# Side-chain replacements in a minibinder against a Pseudomonadota transferase

The target is a transferase from Pseudomonadota.

Target sequence: MTIYALKGVSPQLPPPGEYWVAPNATVIGNVSLAREASLWFGVSARADHEPIAIGEGSNVQENAVLHVDPGFPIQVGKHCTIGHNAILHGCTVDDGVIVGMGAIVMNGAHIGAGSIVAAGAVVTEGKAFPPHSLIVGAPAKVMRTLEPEAAARLTLAAVKYVANWKSMTQDLVALD

Starting binder: SEDSDYDFARMDRKVRQFYRQYRGDGEAMAQLRKYAREYDEARAAGDDEGAASAANIMIAVFQF

Predicted structure:
């Protein structure tokens, strides 16, 4: 586990056992994790200019990269899934969002609640998408509006990852 | 309909895999059947955009 203070600013973490950071995830500076948040293997989260906040029950999957610029903090809401190899750079992701694997979300972008950023999409700087959007392509656009019932499924995907990280805390054994 | 850039044969295989993976999870299966039906109907109608839309949702929700 590689968790760092930077210039006297330390990550803010829940009590032990109420969150999970994989052994090789790197967490630097002004990062806050809420209850049941998880950062998976190879994640790099560096909050050297602005805060990074990861909401309750949200997961950040393998090799995702989270970084900020001055004036562009990261906020990830509750029950979000940030897919493998995704890049979040200075953006806001509201509750119950799935950011697909390999997607890029750039400074000042805002992803409305219950939305899907499709795998490999590129959300360019400053783009704001309303709640319940299917966001596709590079540059990303709304492909359709999702039905409200879909939001519950997106949240359940995140809940499943909470069970997954709890299993890791019990079953993962280092073999050196 | 005409061949598109989207690999529907690969997507057809993924849908079958999702059915196997989520067997026994009633809520997951209900959502999967909804989008898989939408996907199948769009394919039958030659509606490539509609098929791609349903496919993107299924990938985001069920492939992780």
């Amino acid at each position: 586990m590689t968790i760092y203070a930077l210039k006297g600013v330390s990550p803010q973490l829940p009590p032990p056992g109420e969150y999970w950071v994989a052994p090789n995830a790197t967490v630097i500076g002004n990062v806050s994790l809420a209850r049941e948040a998880s950062l998976w293997f190879g994640v790099s989260a560096r909050a050297d200019h602005e805060p990074i906040a990861i909401g309750e029950g949200s997961n950040v999957q393998e090799n995702a990269v989270l970084h900020v610029d001055p004036g562009f903090p990261i906020q990830v809401g509750k029950h979000c899934t940030i897919g493998h190899n995704a890049i979040l750079h200075g953006c806001t992701v509201d509750d119950g969002v799935i950011v697909g694997m390999g997607a890029i979300v750039m400074n000042g972008a805002h992803i409305g609640a219950g939305s899907i950023v499709a795998a490999g999409a590129v959300v360019t700087e400053g783009k704001a998408f309303p709640p319940h959007s299917l966001i596709v392509g590079a540059p990303a656009k709304v492909m359709r509006t999702l039905e409200p019932e879909a939001a519950a499924r997106l949240t359940l995907a995140a809940v499943k990852y909470v069970a997954n990280w709890k299993s890791m805390t019990q079953d993962l054994v280092a073999l050196d | 309909s005409e061949d598109s850039d989207y690999d529907f044969a690969r997507m057809d295989r993924k849908v079958r895999q999702f059915y196997r993976q989520y067997r026994g999870d009633g809520e997951a299966m209900a959502q999967l059947r909804k989008y898989a039906r939408e996907y199948d109907e769009a394919r039958a109608a030659g509606d490539d955009e509609g098929a791609a839309s349903a496919a993107n949702i299924m990938i985001a929700v069920f492939q992780f």

All structures and binding outcomes here are computed predictions, not measurements.

## I57D

Problem: Is the I57D variant predicted to bind more strongly than the starting design?

Solution: No, far more weakly. I57, in binder helix 3, rests against target L134, R144 and L146. With aspartate, the binder cannot be placed reliably, probably because burying a charge beside two leucines is costly. The start remains the working design.

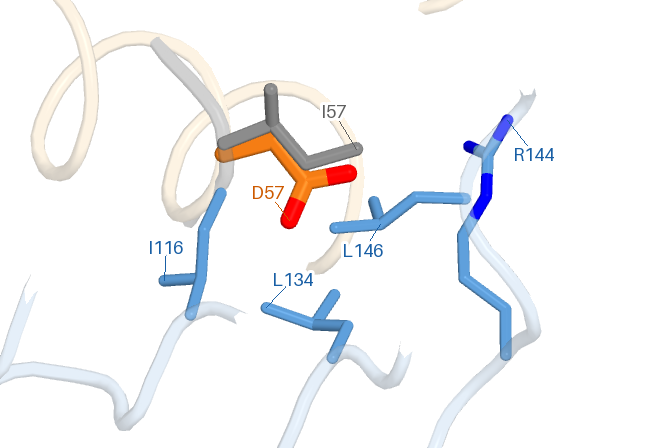
I57D overlaid on the earlier pose near target L134, R144 and L146, with the old side chain gray, the new one orange and target residues blue. In every panel, a dashed line is a polar contact in that particular model; the text goes by what most predictions agree on, which may be fewer bonds.

## V61L

Problem: Is V61L better, worse or the same for predicted binding?

Solution: Far better. Both side chains at this helix 3 position lie against target R153, but the longer leucine may fill the space more snugly. Meanwhile, binder Q31 shifts its hydrogen bond from the backbone of target E149 to the side chain, and binder I57 loses target L134. V61L enters the working design.

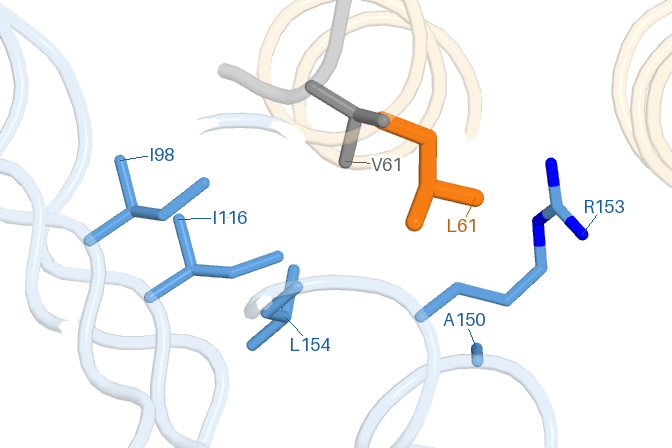
V61L with target I98, I116, A150, R153 and L154.

## S1I

Problem: Imagine changing the working design only by S1I. How would its modelled affinity compare?

Solution: It is roughly unchanged. Neither residue at the binder's N-terminus makes lasting contact with the target, which likely explains the indifference. S1 stays.

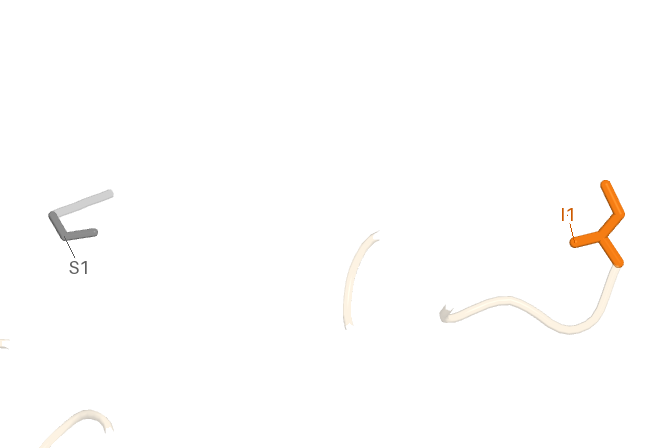
S1I, with the old binder overlaid on the new pose and no target residue nearby.

## Q31F

Problem: What does Q31F do to predicted binding?

Solution: It enhances binding. Q31, in binder helix 2, hydrogen-bonds to target E149 and touches both E149 and R153. Phenylalanine gives up the bond but keeps both neighbours and adds target A150. Covering this helix with a broad ring seems worth more than the polar contact. Q31F is carried forward.

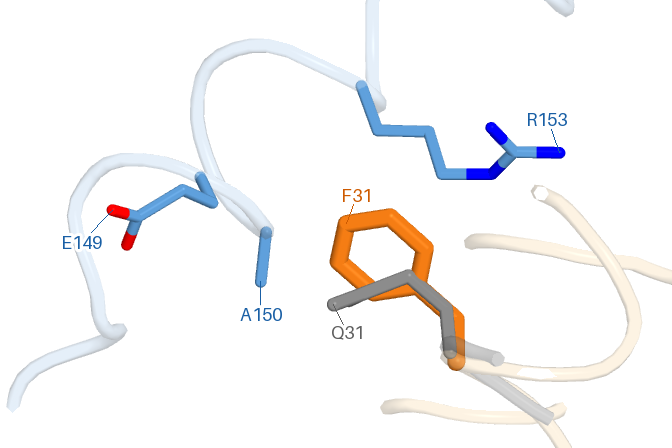
Q31F beside target E149, A150 and R153.

## K34N+L61D

Problem: In which direction, if any, does K34N+L61D move computed binding?

Solution: Sharply downward. No dependable bound arrangement emerges. Asparagine removes the helix 2 charge that pairs with target E147, while aspartate replaces the nonpolar leucine against target R153. Either could hurt, and this variant cannot separate them. Neither is kept.

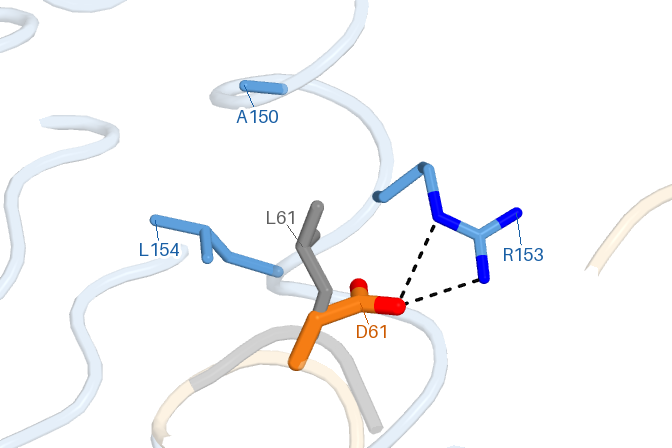
L61D near target A150, R153 and L154.

## L61F

Problem: Is the L61F variant expected to bind more strongly than the working design?

Solution: No, much more weakly. The ring still meets target R153, and binder Q63 gains target M101, but binder F31 loses target E149 and binder F64 loses target L156. Phenylalanine may be too bulky here, unsettling its neighbours. L61 stays.

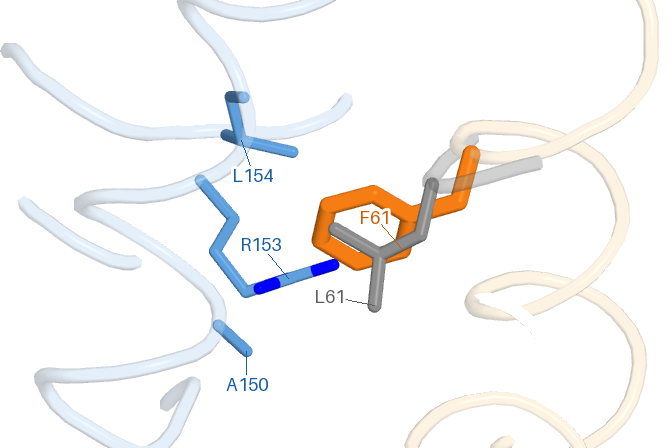
L61F beside target A150, R153 and L154.

## A60Y

Problem: Does A60Y make predicted binding better, worse or the same?

Solution: Far worse. A60, in binder helix 3, touches target I116. Tyrosine also reaches target I98 and A118 and hydrogen-bonds to the backbone of A119, yet binder F64 loses target L156, A157 and K160. Making room for the ring apparently displaces the binder's tail. A60 is retained.

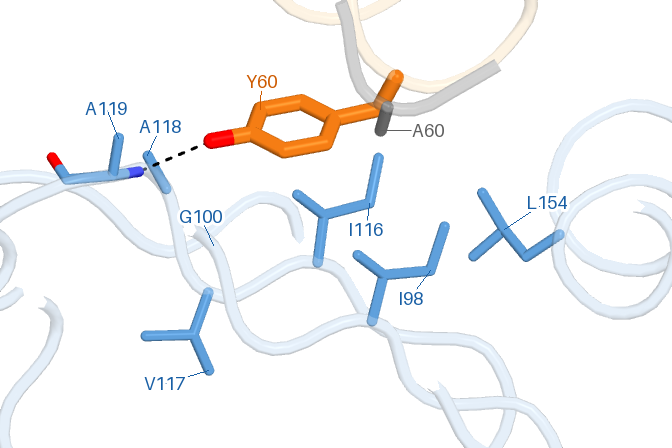
A60Y among target I98, I116, A118 and A119.

## F64V

Problem: Suppose the only replacement is F64V. How does the expected affinity compare?

Solution: It is lower. The binder's C-terminal F64 spans L156, A157 and K160 on a target helix, whereas valine touches A157 and Y161. A salt bridge appears between binder E27 and target R153, but presumably cannot make up for the ring's broad surface. F64 stays.

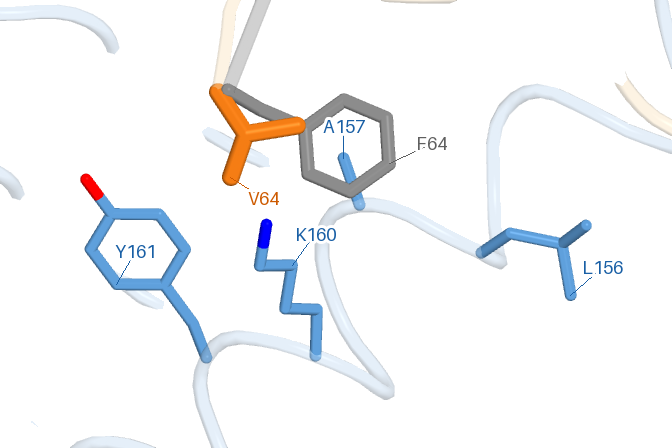
F64V with target L156, A157, K160 and Y161.

## F31L+L61F

Problem: What does F31L+L61F do to modelled binding?

Solution: It impairs binding. Binder L31 keeps target R153 but loses E149 and A150. Binder F61 spreads over target A150, R153 and L154, while binder F64 again loses target L156. The setback is milder than with L61F alone, so the smaller L31 may partly accommodate the ring. Neither replacement is adopted.

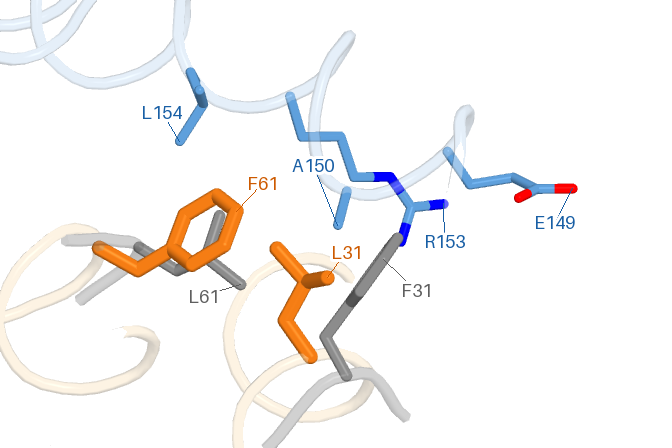
F31L+L61F near target E149, A150, R153 and L154.

## F31H+N56S

Problem: Which way, if at all, does predicted binding move with F31H+N56S?

Solution: Steeply downward. The more polar histidine holds target R153 but not E149 or A150, and binder F64 loses target L156. In helix 3, serine touches target L134 as asparagine does. The contacts point toward position 31, though neither replacement is tested alone. Both are dropped.

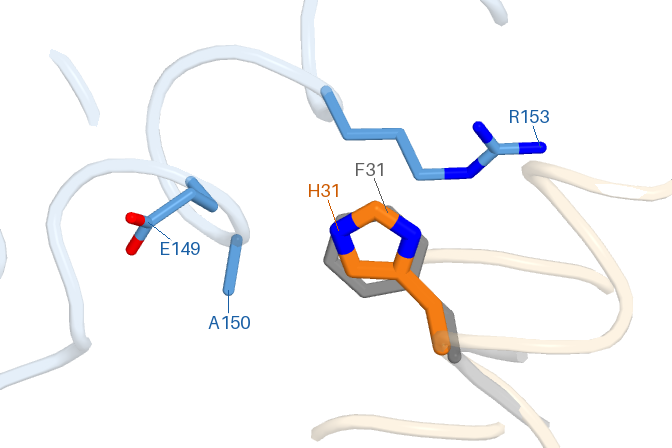
F31H beside target E149, A150 and R153.

## A30R+A52V

Problem: Is the A30R+A52V variant predicted to be a stronger binder than the working design?

Solution: Yes, stronger. In binder helix 2, A30 has no lasting partner, whereas arginine forms a salt bridge with target E149. In helix 3, A52 only grazes target M143, while valine settles against it. Charge pairing, added nonpolar contact or both may be responsible. The pair joins the working design.

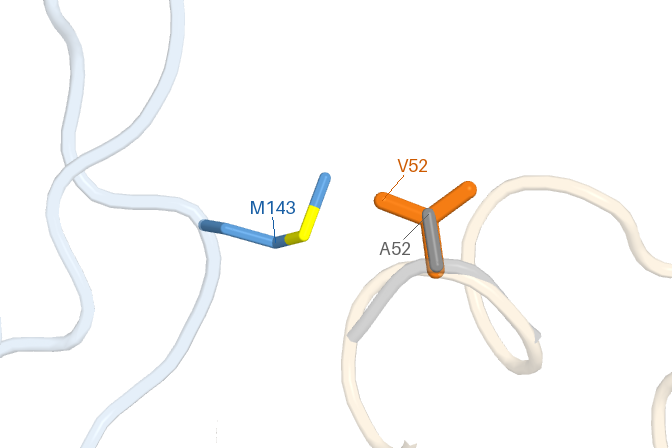
A52V next to target M143.

## A28D

Problem: Is computed binding better, worse or the same with A28D?

Solution: Worse. Binder A28 just brushes target R153, and aspartate forms a salt bridge with it. However, binder F64 trades target L156 and K160 for T81 and I98. That rearrangement may cost more than the charge pair returns. A28 stays.

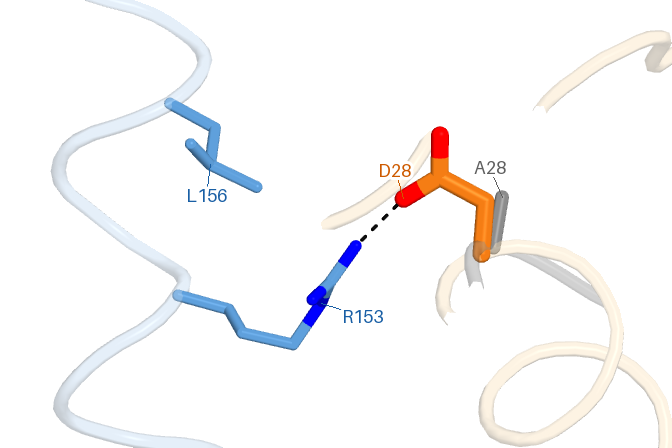
A28D near target R153 and L156.

## A60V+L61F

Problem: Picture the working design with A60V+L61F. How would its predicted affinity compare?

Solution: It is much lower. Valine adds target I98, and phenylalanine adds target A150 and L154. In exchange, binder Y35 loses target A150, and binder F64 loses target L156 and A157. Crowding is again plausible, but L61F alone fares poorly, so valine's share is unknown. Neither is kept.

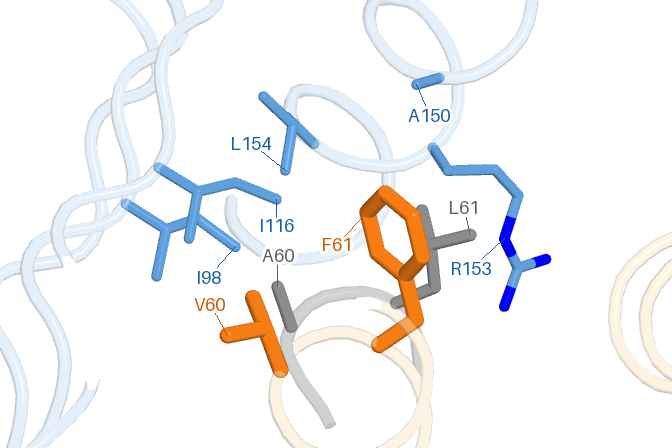
A60V+L61F with target I98, I116, A150, R153 and L154.

## Y35N

Problem: What is Y35N expected to do to binding?

Solution: It greatly impairs binding. Y35, in binder helix 2, leans on target A150, whereas the short, polar asparagine finds no stable partner. The binder shifts, with its I57 losing target R144 and its F64 losing target L156. Tyrosine may therefore help set the binder's orientation, and it stays.

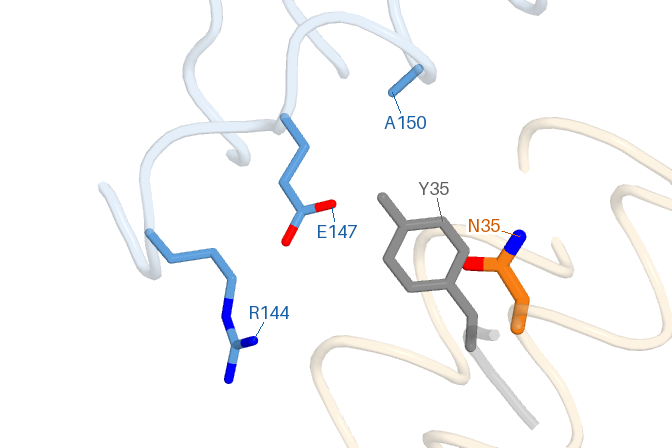
Y35N near target R144, E147 and A150.

## Y35W

Problem: In which direction, if any, does Y35W change modelled binding?

Solution: Downward, by a wide margin. Tryptophan lies against target R144 instead of A150, and binder E27 comes close to the similarly negative target E149. A poorly fitting ring and charge repulsion could both contribute. Y35 is retained.

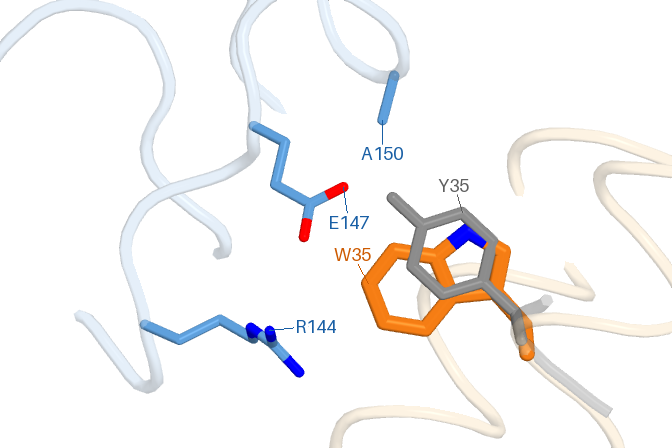
Y35W with target R144, E147 and A150.

## Y35I

Problem: Is the Y35I variant predicted to bind more strongly than the working design?

Solution: No, more weakly. Isoleucine makes no persistent target contact, although binder L61 gains target L154. Taken with asparagine and tryptophan, this suggests that the position needs tyrosine's reach and shape, beyond hydrophobicity alone. Y35 stays.

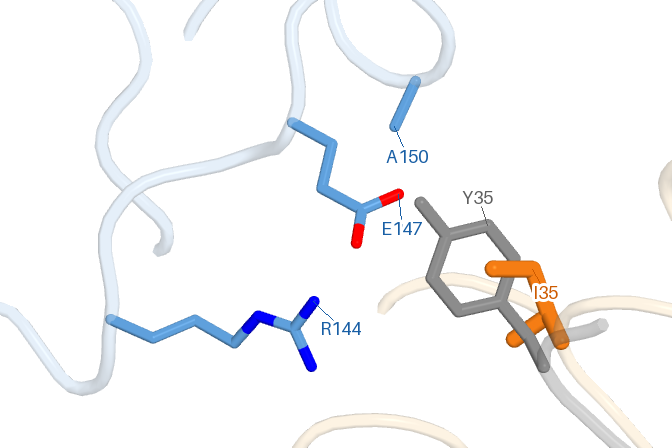
Y35I near target R144, E147 and A150.

## The design with A30R+Q31F+A52V+V61L

The best design in the series carries these four replacements. It is predicted to bind far better than the start, and its interface is modelled with confidence.

Final sequence: SEDSDYDFARMDRKVRQFYRQYRGDGEAMRFLRKYAREYDEARAAGDDEGAVSAANIMIALFQF

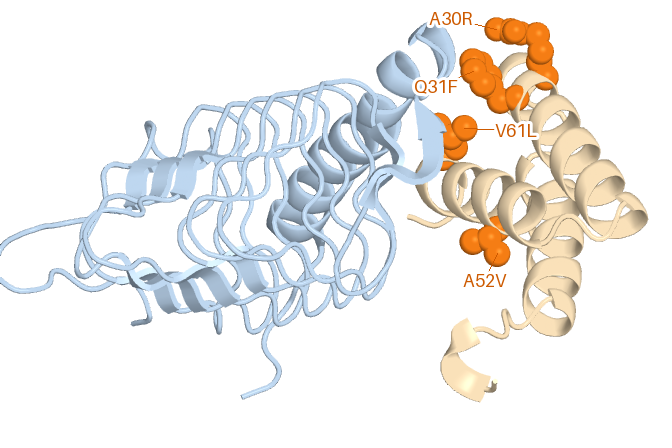
The final complex, with the target pale blue, the binder pale orange and the side chains from A30R+Q31F+A52V+V61L as orange spheres.

## What this target wants from a binder

The predictions favor closely fitted, largely nonpolar side chains along the target helix from E149 to K160. On the binder, that means phenylalanine at 31 and leucine at 61 against target R153, tyrosine at 35 against target A150, and phenylalanine at 64 across target L156, A157 and K160. Alongside these, they favor a hydrophobic I57 against target R144 and L146, and a small A60 against target I116.

Complementary charges accompany this core: binder R30, K34 and E38 pair with target E149, E147 and R144, respectively. Binder V52 and S53 cover target M143, and binder N56 meets target L134. None of these binder positions is tested alone, so their individual worth is uncertain.

The predictions disfavor aspartate at binder positions 28 and 57, large rings at 60 and 61, valine at 64, and every alternative tried at 35. Added contacts are no guarantee of improvement, especially when the binder's F64 loses its hold on the target helix in exchange.